Q: The target is a bacterial two-component system response regulator, possibly only one domain of it, with this sequence: MPQSANILVIEDEEPMRVLLAAELADEGYDVVTAASGEEGLALFDAKRPDLVILDIKMAGIGGMKTLELMRERTLDVPVLLFTAYPEYKQDFNAWASDDYVVKSSDMAPLKEKIRFHLSARRNR
The binder is a nanobody, numbered sequentially from its first residue, and it starts as: QVQLVESGGGLVQAGGSLRLSCAASGRTDSINAIGWFRQAQGKEREFVATINWNSGSTYYTNSVKGRFTISRDDATNTVYLQMNSLKPEDTAIYYCAAKVPRFGGGYFRVSGYDYWGQGTQVTVSS

Predicted complex (target, then binder):
């Protein structure tokens, strides 16, 4: 399939949301962003992405509830948690995600995990 | 060490039902989740359903939602998979697996599970 993967980024802080969109677009992905869990779920329902990047700590319903609701919809889409708060790695609800990346100035770990999970999708 | 024993497999006509059991023994105090995986001939082992031991949260692969129900009996450390409206595509060896507390592999992949039963065959005739 010679088409770009579609990534949904759910992040409430605009500077980080803009940075992620730019970094991932440079990698060749088609990126859609949401500023909240609610908006993210609406976009997820409208056009199912190939992968989701989800910040846990957000206003509104928050990242954990967003993760729960996405898993009720489907398990087929990889969800990567991307957060400044490593303590959520020990939250059993966070284990419903596919991977966990702590925010840092180095985007390479995130990009590596995106590539891994896209290549590991069921069509392998 | 955790030991898992599956039972309840067999031959059933399409549209029928089976209930699989997974009895856990040994160091069961360390179990975080018990799940069911299946492997059809010529295919890789795939996730079916899991139940989180602490929260009671359940997760199902899309192809079994509404047909399969996972449940647990705390008194006996046994997990059940009730399989209704069975289809020929459900034919596989079904494996019970236990996850200890760790993030790696999550709930939905073989790599997330630490202990495995020997499997029980489910065959659905058309």
């Amino acid at each position: 399939m010679p088409q770009s993967a579609n990534i949904l980024v759910i992040e409430d802080e605009e500077p980080m949301r803009v940075l992620l969109a730019a970094e991932l677009a440079d990698e060749g992905y088609d990126v859609v962003t949401a500023a909240s869990g609610e908006e993210g779920l609406a976009l997820f329902d409208a056009k199912r992405p190939d992968l989701v990047i989800l910040d846990i700590k957000m206003a509104g319903i928050g990242g954990m509830k967003t993760l729960e609701l996405m898993r009720e919809r489907t398990l087929d889409v990889p969800v990567l948690l991307f957060t400044a708060y490593p303590e959520y790695k020990q939250d059993f609800n966070a284990w419903a995600s596919d991977d966990y990346v702590v925010k840092s100035s180095d985007m390479a770990p995130l990009k590596e995990k995106i590539r891994f999970h896209l290549s590991a999708r069921r069509n392998r | 060490q955790v030991q898992l024993v599956e039972s309840g497999g067999g031959l059933v006509q399409a549209g029928g039902s089976l209930r699989l059991s997974c009895a856990a023994s040994g160091r069961t105090d360390s179990i975080n989740a018990i799940g069911w995986f299946r492997q059809a001939q010529g295919k890789e082992r795939e996730f079916v359903a899991t139940i989180n031991w602490n929260s009671g949260s359940t997760y199902y692969t899309n192809s079994v939602k509404g047909r399969f129900t996972i449940s647990r009996d705390d008194a006996t450390n046994t997990v059940y998979l009730q399989m209704n409206s069975l289809k020929p595509e459900d034919t596989a060896i079904y494996y019970c697996a236990a996850k200890v507390p760790r993030f790696g592999g999550g709930y939905f992949r073989v790599s997330g599970y630490d202990y495995w039963g020997q499997g029980t065959q489910v065959t659905v005739s058309s």
Every structure discussed here is a model, and every effect on binding is a computed interface score rather than a laboratory measurement. The first mutant carries F103I, in CDR3. What does it do?

A: This mutant is predicted to bind better than the starting design, so F103I is carried forward. The contacts don't say why. The starting complex has no settled model, so there is no reliable "before" for Phe103, and Ile103 has no lasting contact with the target in the new one. All that can be said is that a bulky aromatic side chain has given way to a smaller, purely aliphatic one.

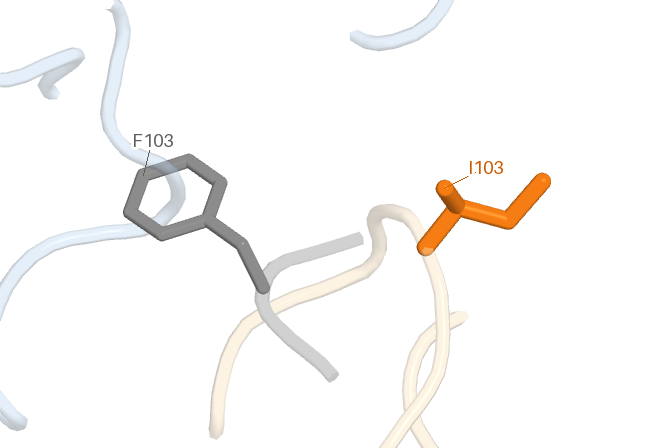
F103I in close-up, with the old side chain in gray and the new one in orange; target residues would be blue, but none lies close enough to be drawn. Only one of the repeated predictions is pictured each time, with dashes for its possible hydrogen bonds; the description keeps to bonds found in a majority of the models.

Q: Next is N52L, in CDR2, made on the F103I design. How does it fare?

A: It is predicted to bind much worse, and the working design stays as it was. There, the binder's Asn52 rests against the target's Trp95, a helix residue. With Leu52 the model no longer settles on a dependable arrangement, so no replacement contact can be described. Leucine is similar in size to asparagine but lacks its polar amide, which may be what this spot beside Trp95 needs.

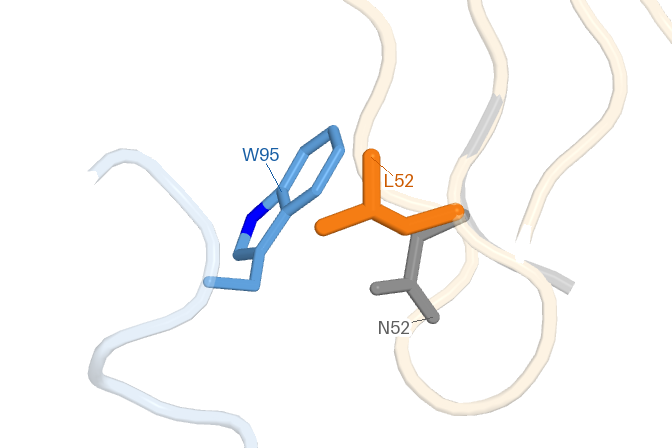
N52L, with the mutant laid onto the earlier design's pose and the target's Trp95 shown.

Q: Three substitutions now arrive together: N32Y in CDR1, S55Y in CDR2 and Y107A in CDR3. What is the result?

A: The triple mutant N32Y/S55Y/Y107A is predicted to bind better, and all three changes join the working design. Asn32 had no lasting contact, whereas Tyr32 lies against the target's Trp95. Residue 107 touches Trp95 both as tyrosine and as the much smaller alanine. Tyr55, like Ser55 before it, makes no lasting contact. The binder's unchanged Ala33 also comes to rest on Trp95. An added aromatic contact with Trp95 plausibly helps, but the three changes were not separated, so none can claim the gain.

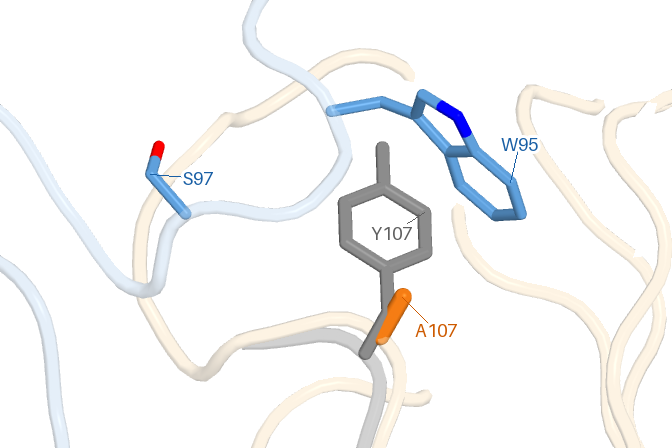
Y107A, one of the three substitutions, near the target's Trp95 and Ser97.

Q: Ala33, in CDR1, now touches Trp95. What happens with A33V?

A: The mutant is predicted to bind about as well as the working design, which is kept unchanged. Val33 still sits against the target's Trp95, as Ala33 did. Elsewhere, two contacts disappear: the binder's Glu44 with the target's Arg124, and Ile103 with Lys89. Valine is only a little larger than alanine and equally nonpolar, which may be why so little changes overall.

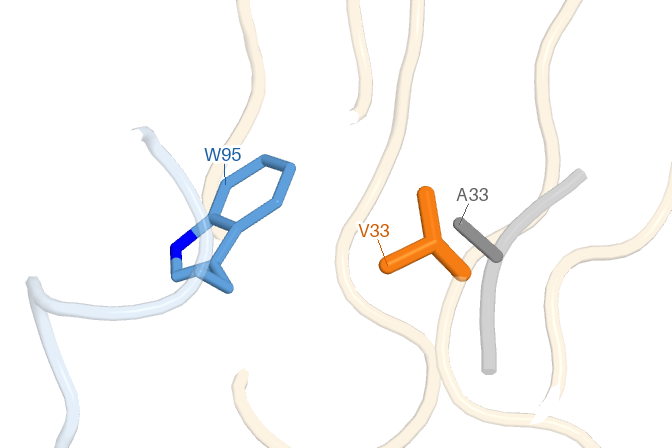
A33V beside the target's Trp95.

Q: What about R102D, a reversal of charge in CDR3?

A: It is predicted to bind better, and Asp102 is carried forward. Arg102 had no lasting contact with the target. Asp102 forms a salt bridge with the target's Lys89, on a helix, and the neighbouring Ile103 gains a contact with Ala94. The likely reason is simple: a negative side chain suits a positive lysine, while arginine would repel it.

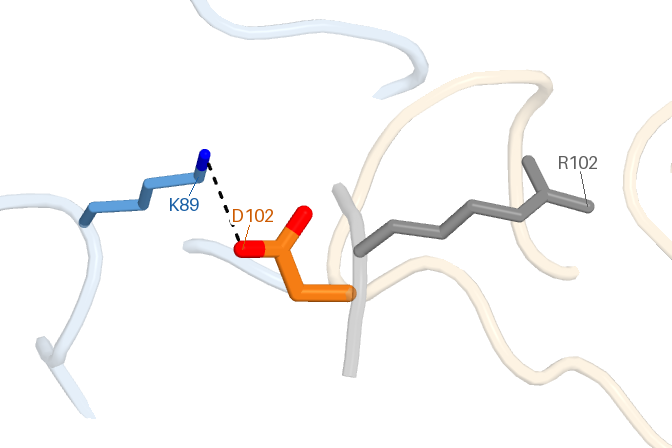
R102D and the target's Lys89.

Q: Another CDR3 triple follows: I103F, A107L and R109D. How does it compare?

A: I103F/A107L/R109D is predicted to bind much worse, so the working design does not change. In that design, Ile103 reaches the target's Lys89, Ala94, Ser97, Asp99 and Tyr100, and Ala107 touches Trp95. Arg109 forms a salt bridge with Asp98 and a side-chain hydrogen bond to the backbone of Leu75, despite lying near the like-charged Arg71. The mutant has no dependable model, so the fate of each contact is unknown. Placing an aspartate where arginine had paired with Asp98 would be expected to hurt, but the blame can't be divided among the three.

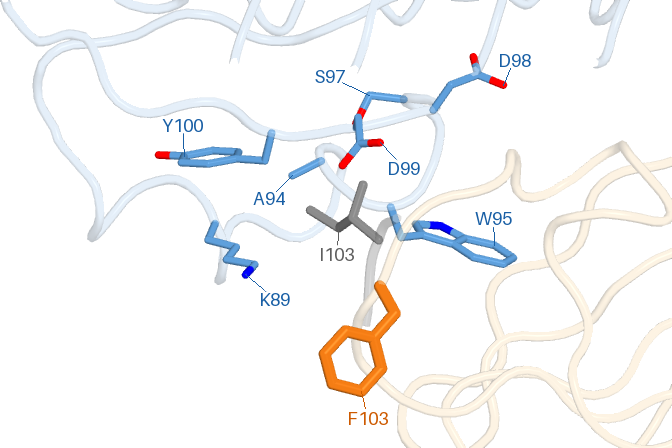
I103F, with the mutant laid onto the earlier design's pose, near the target's Lys89, Ala94, Trp95, Ser97, Asp98, Asp99 and Tyr100.

Q: Back in CDR2, Tyr55 is replaced in Y55H. Does that matter?

A: Yes: the mutant is predicted to bind better, and His55 enters the working design. Tyr55 had come to lie against the target's Phe92, a loop residue. His55 keeps that contact, adds one with Trp95, and makes a side-chain hydrogen bond to the backbone of Phe92. Histidine is smaller than tyrosine yet still both aromatic and polar, a combination that seems to suit this corner.

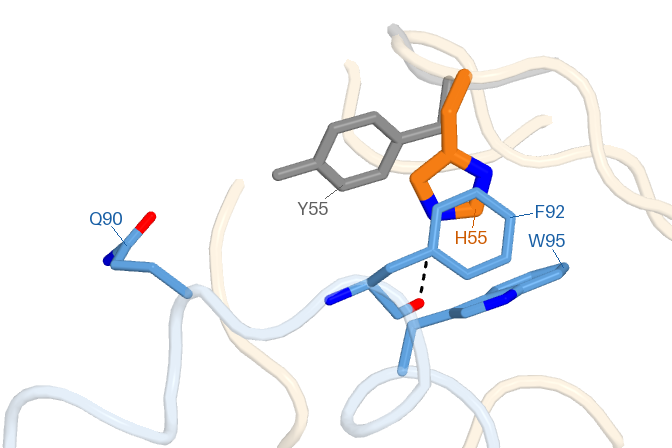
Y55H near the target's Gln90, Phe92 and Trp95.

Q: R109K keeps the positive charge in CDR3. Is that enough?

A: Apparently not, since this mutant is predicted to bind much worse and Arg109 is retained. Arginine's salt bridge with the target's Asp98 and its hydrogen bond to the backbone of Leu75 both vanish, leaving Lys109 with only a slight touch on Asp98. In CDR2, His55 loses its hydrogen bond to Phe92 and its contact with Trp95, and Ser57 loses a hydrogen bond to Trp95. Lysine has the charge but fewer hydrogen-bonding groups than arginine, which probably explains part of the loss.

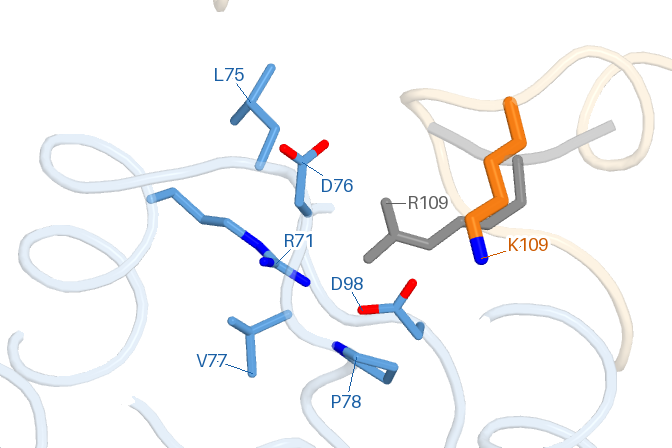
R109K near the target's Arg71, Leu75, Asp76, Val77, Pro78 and Asp98.

Q: Y32F removes just one hydroxyl group, in CDR1. What follows?

A: The mutant is predicted to bind much worse, and Tyr32 stays. Yet Phe32 still lies against the target's Trp95, just as Tyr32 does, and no other contact is seen to change. The hydroxyl is the only chemical difference, so it appears to matter, but the contacts do not show how.

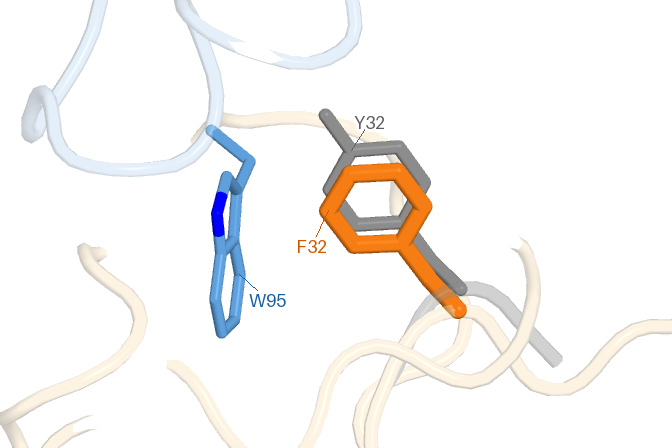
Y32F beside the target's Trp95.

Q: Next come S57G in CDR2 with F108Y and R109D in CDR3. What does the trio do?

A: S57G/F108Y/R109D is predicted to bind much worse, leaving the working design in place. Before the change, Ser57 touches the target's Phe92 and hydrogen-bonds to Trp95, Phe108 lies against Arg71, Leu75 and Ala96, and Arg109 pairs with Asp98. No dependable model shows what replaces these contacts. Glycine has no side chain to offer, and aspartate would face Asp98 with a matching negative charge. Either could contribute, but the trio can't be untangled.

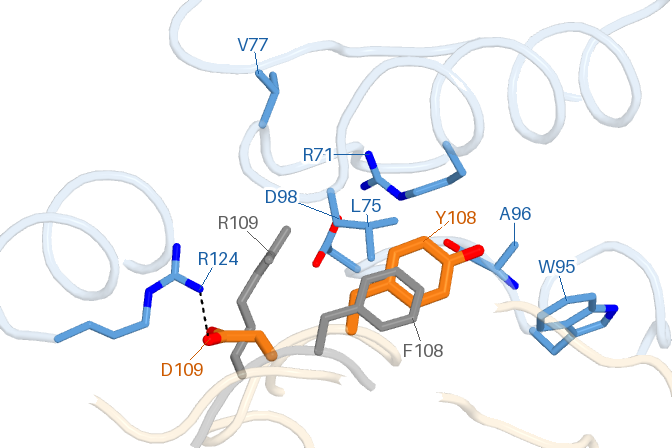
F108Y and R109D near the target's Arg71, Leu75, Val77, Trp95, Ala96, Asp98 and Arg124.

Q: Position 52 is tried again, this time with N52G. Does glycine do any better than leucine did?

A: It too is predicted to bind much worse than the working design, which keeps Asn52. Gly52 barely meets the target's Trp95, where Asn52 had rested against it. Ser57 moves into contact with Trp95 but loses its hydrogen bond there. His55 loses its hydrogen bond to Phe92, and Asp102 its salt bridge with Lys89. The simplest reading is that glycine, without a side chain, leaves the contact with Trp95 unfilled.

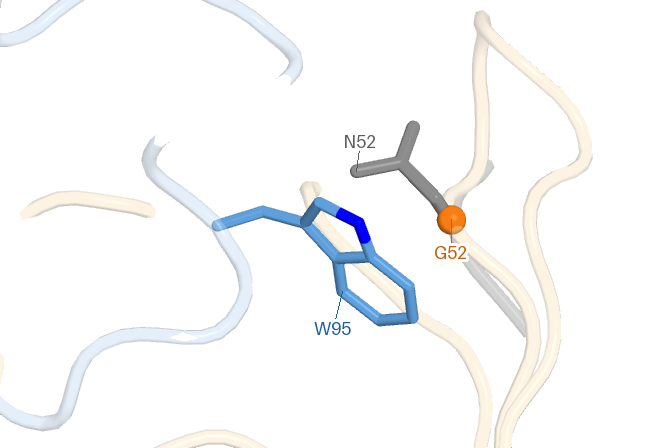
N52G beside the target's Trp95.

Q: What of Y32N in CDR1, Y59T in CDR2 and G105P in CDR3, made together?

A: Y32N/Y59T/G105P is predicted to bind much worse, and none of it is kept. Two tyrosines go: Tyr32, which lies on the target's Trp95, and Tyr59, which touches Leu75, Trp95 and Ala96. Gly105 had shared a backbone-to-backbone hydrogen bond with Asp98. The mutant's model is too uncertain to show new contacts. Losing two aromatic side chains and stiffening the loop with proline are both plausible causes, with no way to rank them.

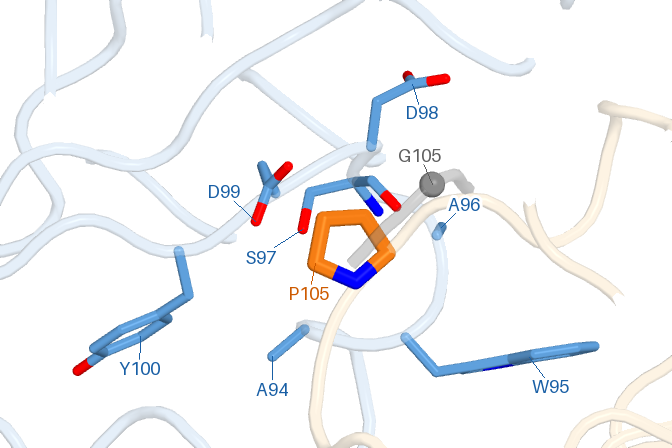
G105P, with the mutant laid onto the earlier design's pose, near the target's Ala94, Trp95, Ala96, Ser97, Asp98, Asp99 and Tyr100.

Q: And N54S in CDR2 with D102R and A107F in CDR3?

A: N54S/D102R/A107F is predicted to bind much worse, so the working design stands. Asn54 had no lasting contact to lose. Asp102 had its salt bridge with the target's Lys89, and Ala107 its contact with Trp95. Again the mutant gives no trustworthy model. D102R restores the original arginine, setting positive charge near Lys89, which probably hurts, though the larger Phe107 may share the blame.

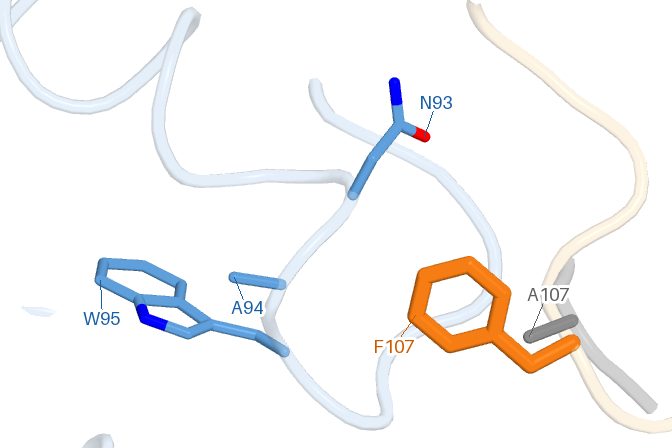
A107F near the target's Asn93, Ala94 and Trp95.

Q: Three more CDR3 changes come as a set: I103M, G106S and F108S. What is predicted?

A: I103M/G106S/F108S is predicted to bind much worse, and the working design is unchanged. It has Ile103 spread over Lys89, Ala94, Ser97, Asp99 and Tyr100 of the target, Gly106 in a backbone-to-backbone hydrogen bond with Asp98, and Phe108 against Arg71, Leu75 and Ala96. The mutant's contacts can't be read with confidence. Swapping Phe108 for small, polar serine would remove much nonpolar surface, but the effect belongs to the set.

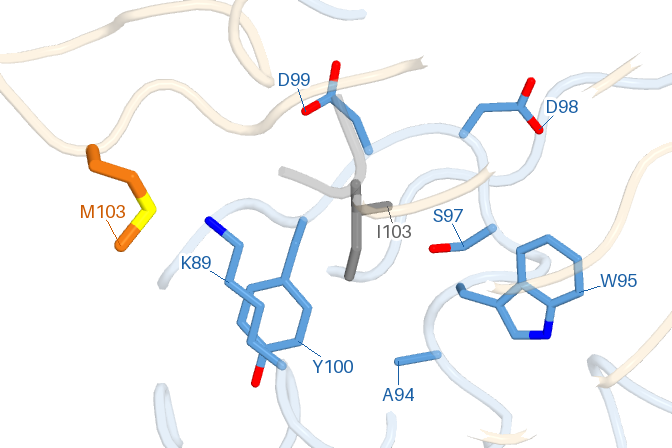
I103M, with the mutant laid onto the earlier design's pose, near the target's Lys89, Ala94, Trp95, Ser97, Asp98, Asp99 and Tyr100.

Q: Finally for Arg109, R109W swaps charge for a large aromatic. How does that go?

A: The mutant is predicted to bind much worse, and Arg109 remains. Trp109 does find partners: it lies against the target's Asp76, Arg121 and Arg124 and hydrogen-bonds to Asp98. But the salt bridge with Asp98 is gone, as is the one between Asp102 and Lys89, and Ile103 loses its contacts with Lys89 and Ala94. New contacts seem not to make up for the lost charge pairing.

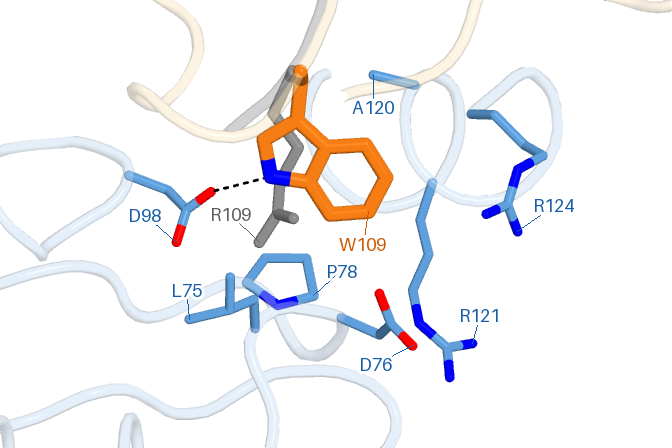
R109W near the target's Leu75, Asp76, Pro78, Asp98, Ala120, Arg121 and Arg124.

Q: Which design comes out best overall?

A: The Y55H mutant, which also carries F103I, N32Y, Y107A and R102D. It is predicted to bind far better than the starting design, and its modelled interface is a confident one. Its sequence is: QVQLVESGGGLVQAGGSLRLSCAASGRTDSIYAIGWFRQAQGKEREFVATINWNHGSTYYTNSVKGRFTISRDDATNTVYLQMNSLKPEDTAIYYCAAKVPDIGGGAFRVSGYDYWGQGTQVTVSS

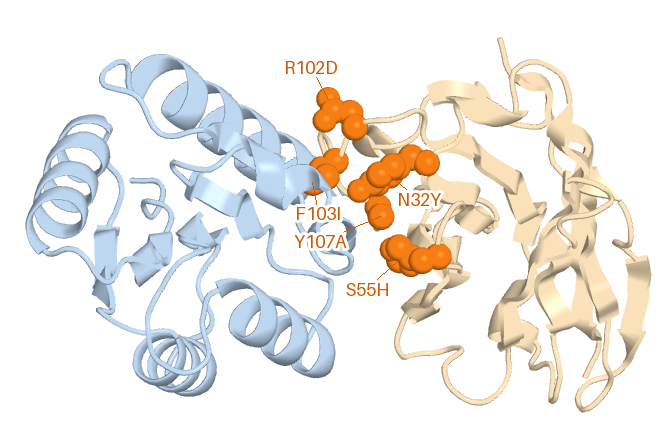
The whole final complex, with the target in pale blue, the binder in pale orange, and the side chains that differ from the start as orange spheres.

Q: So what does this target want from a binder?

A: The predictions favor a binder that surrounds Trp95 and anchors itself by charge on either side.

Around Trp95, they favor tyrosine at 32, since phenylalanine alone does much worse, and asparagine at 52, where leucine and glycine each fail. Histidine at 55 beats tyrosine, reaching both Phe92 and Trp95. Position 33 tolerates either alanine or valine. Alanine at 107 fits the best design, but it was only ever changed alongside other residues.

For charge, the predictions favor an acidic residue at 102 to meet Lys89, and arginine at 109 to meet Asp98 and the backbone of Leu75. Lysine and tryptophan at 109 each do much worse alone, and aspartate appears only in failing sets.

Between those anchors, isoleucine at 103 is favored over the original phenylalanine. Tyr59, Ser57, Gly105, Gly106 and Phe108 all make contacts worth keeping, though each was tested only in combination, so their separate importance is unproven.

What to avoid, then, is positive charge facing Lys89, the loss of Arg109, and an empty or purely greasy side chain at 52.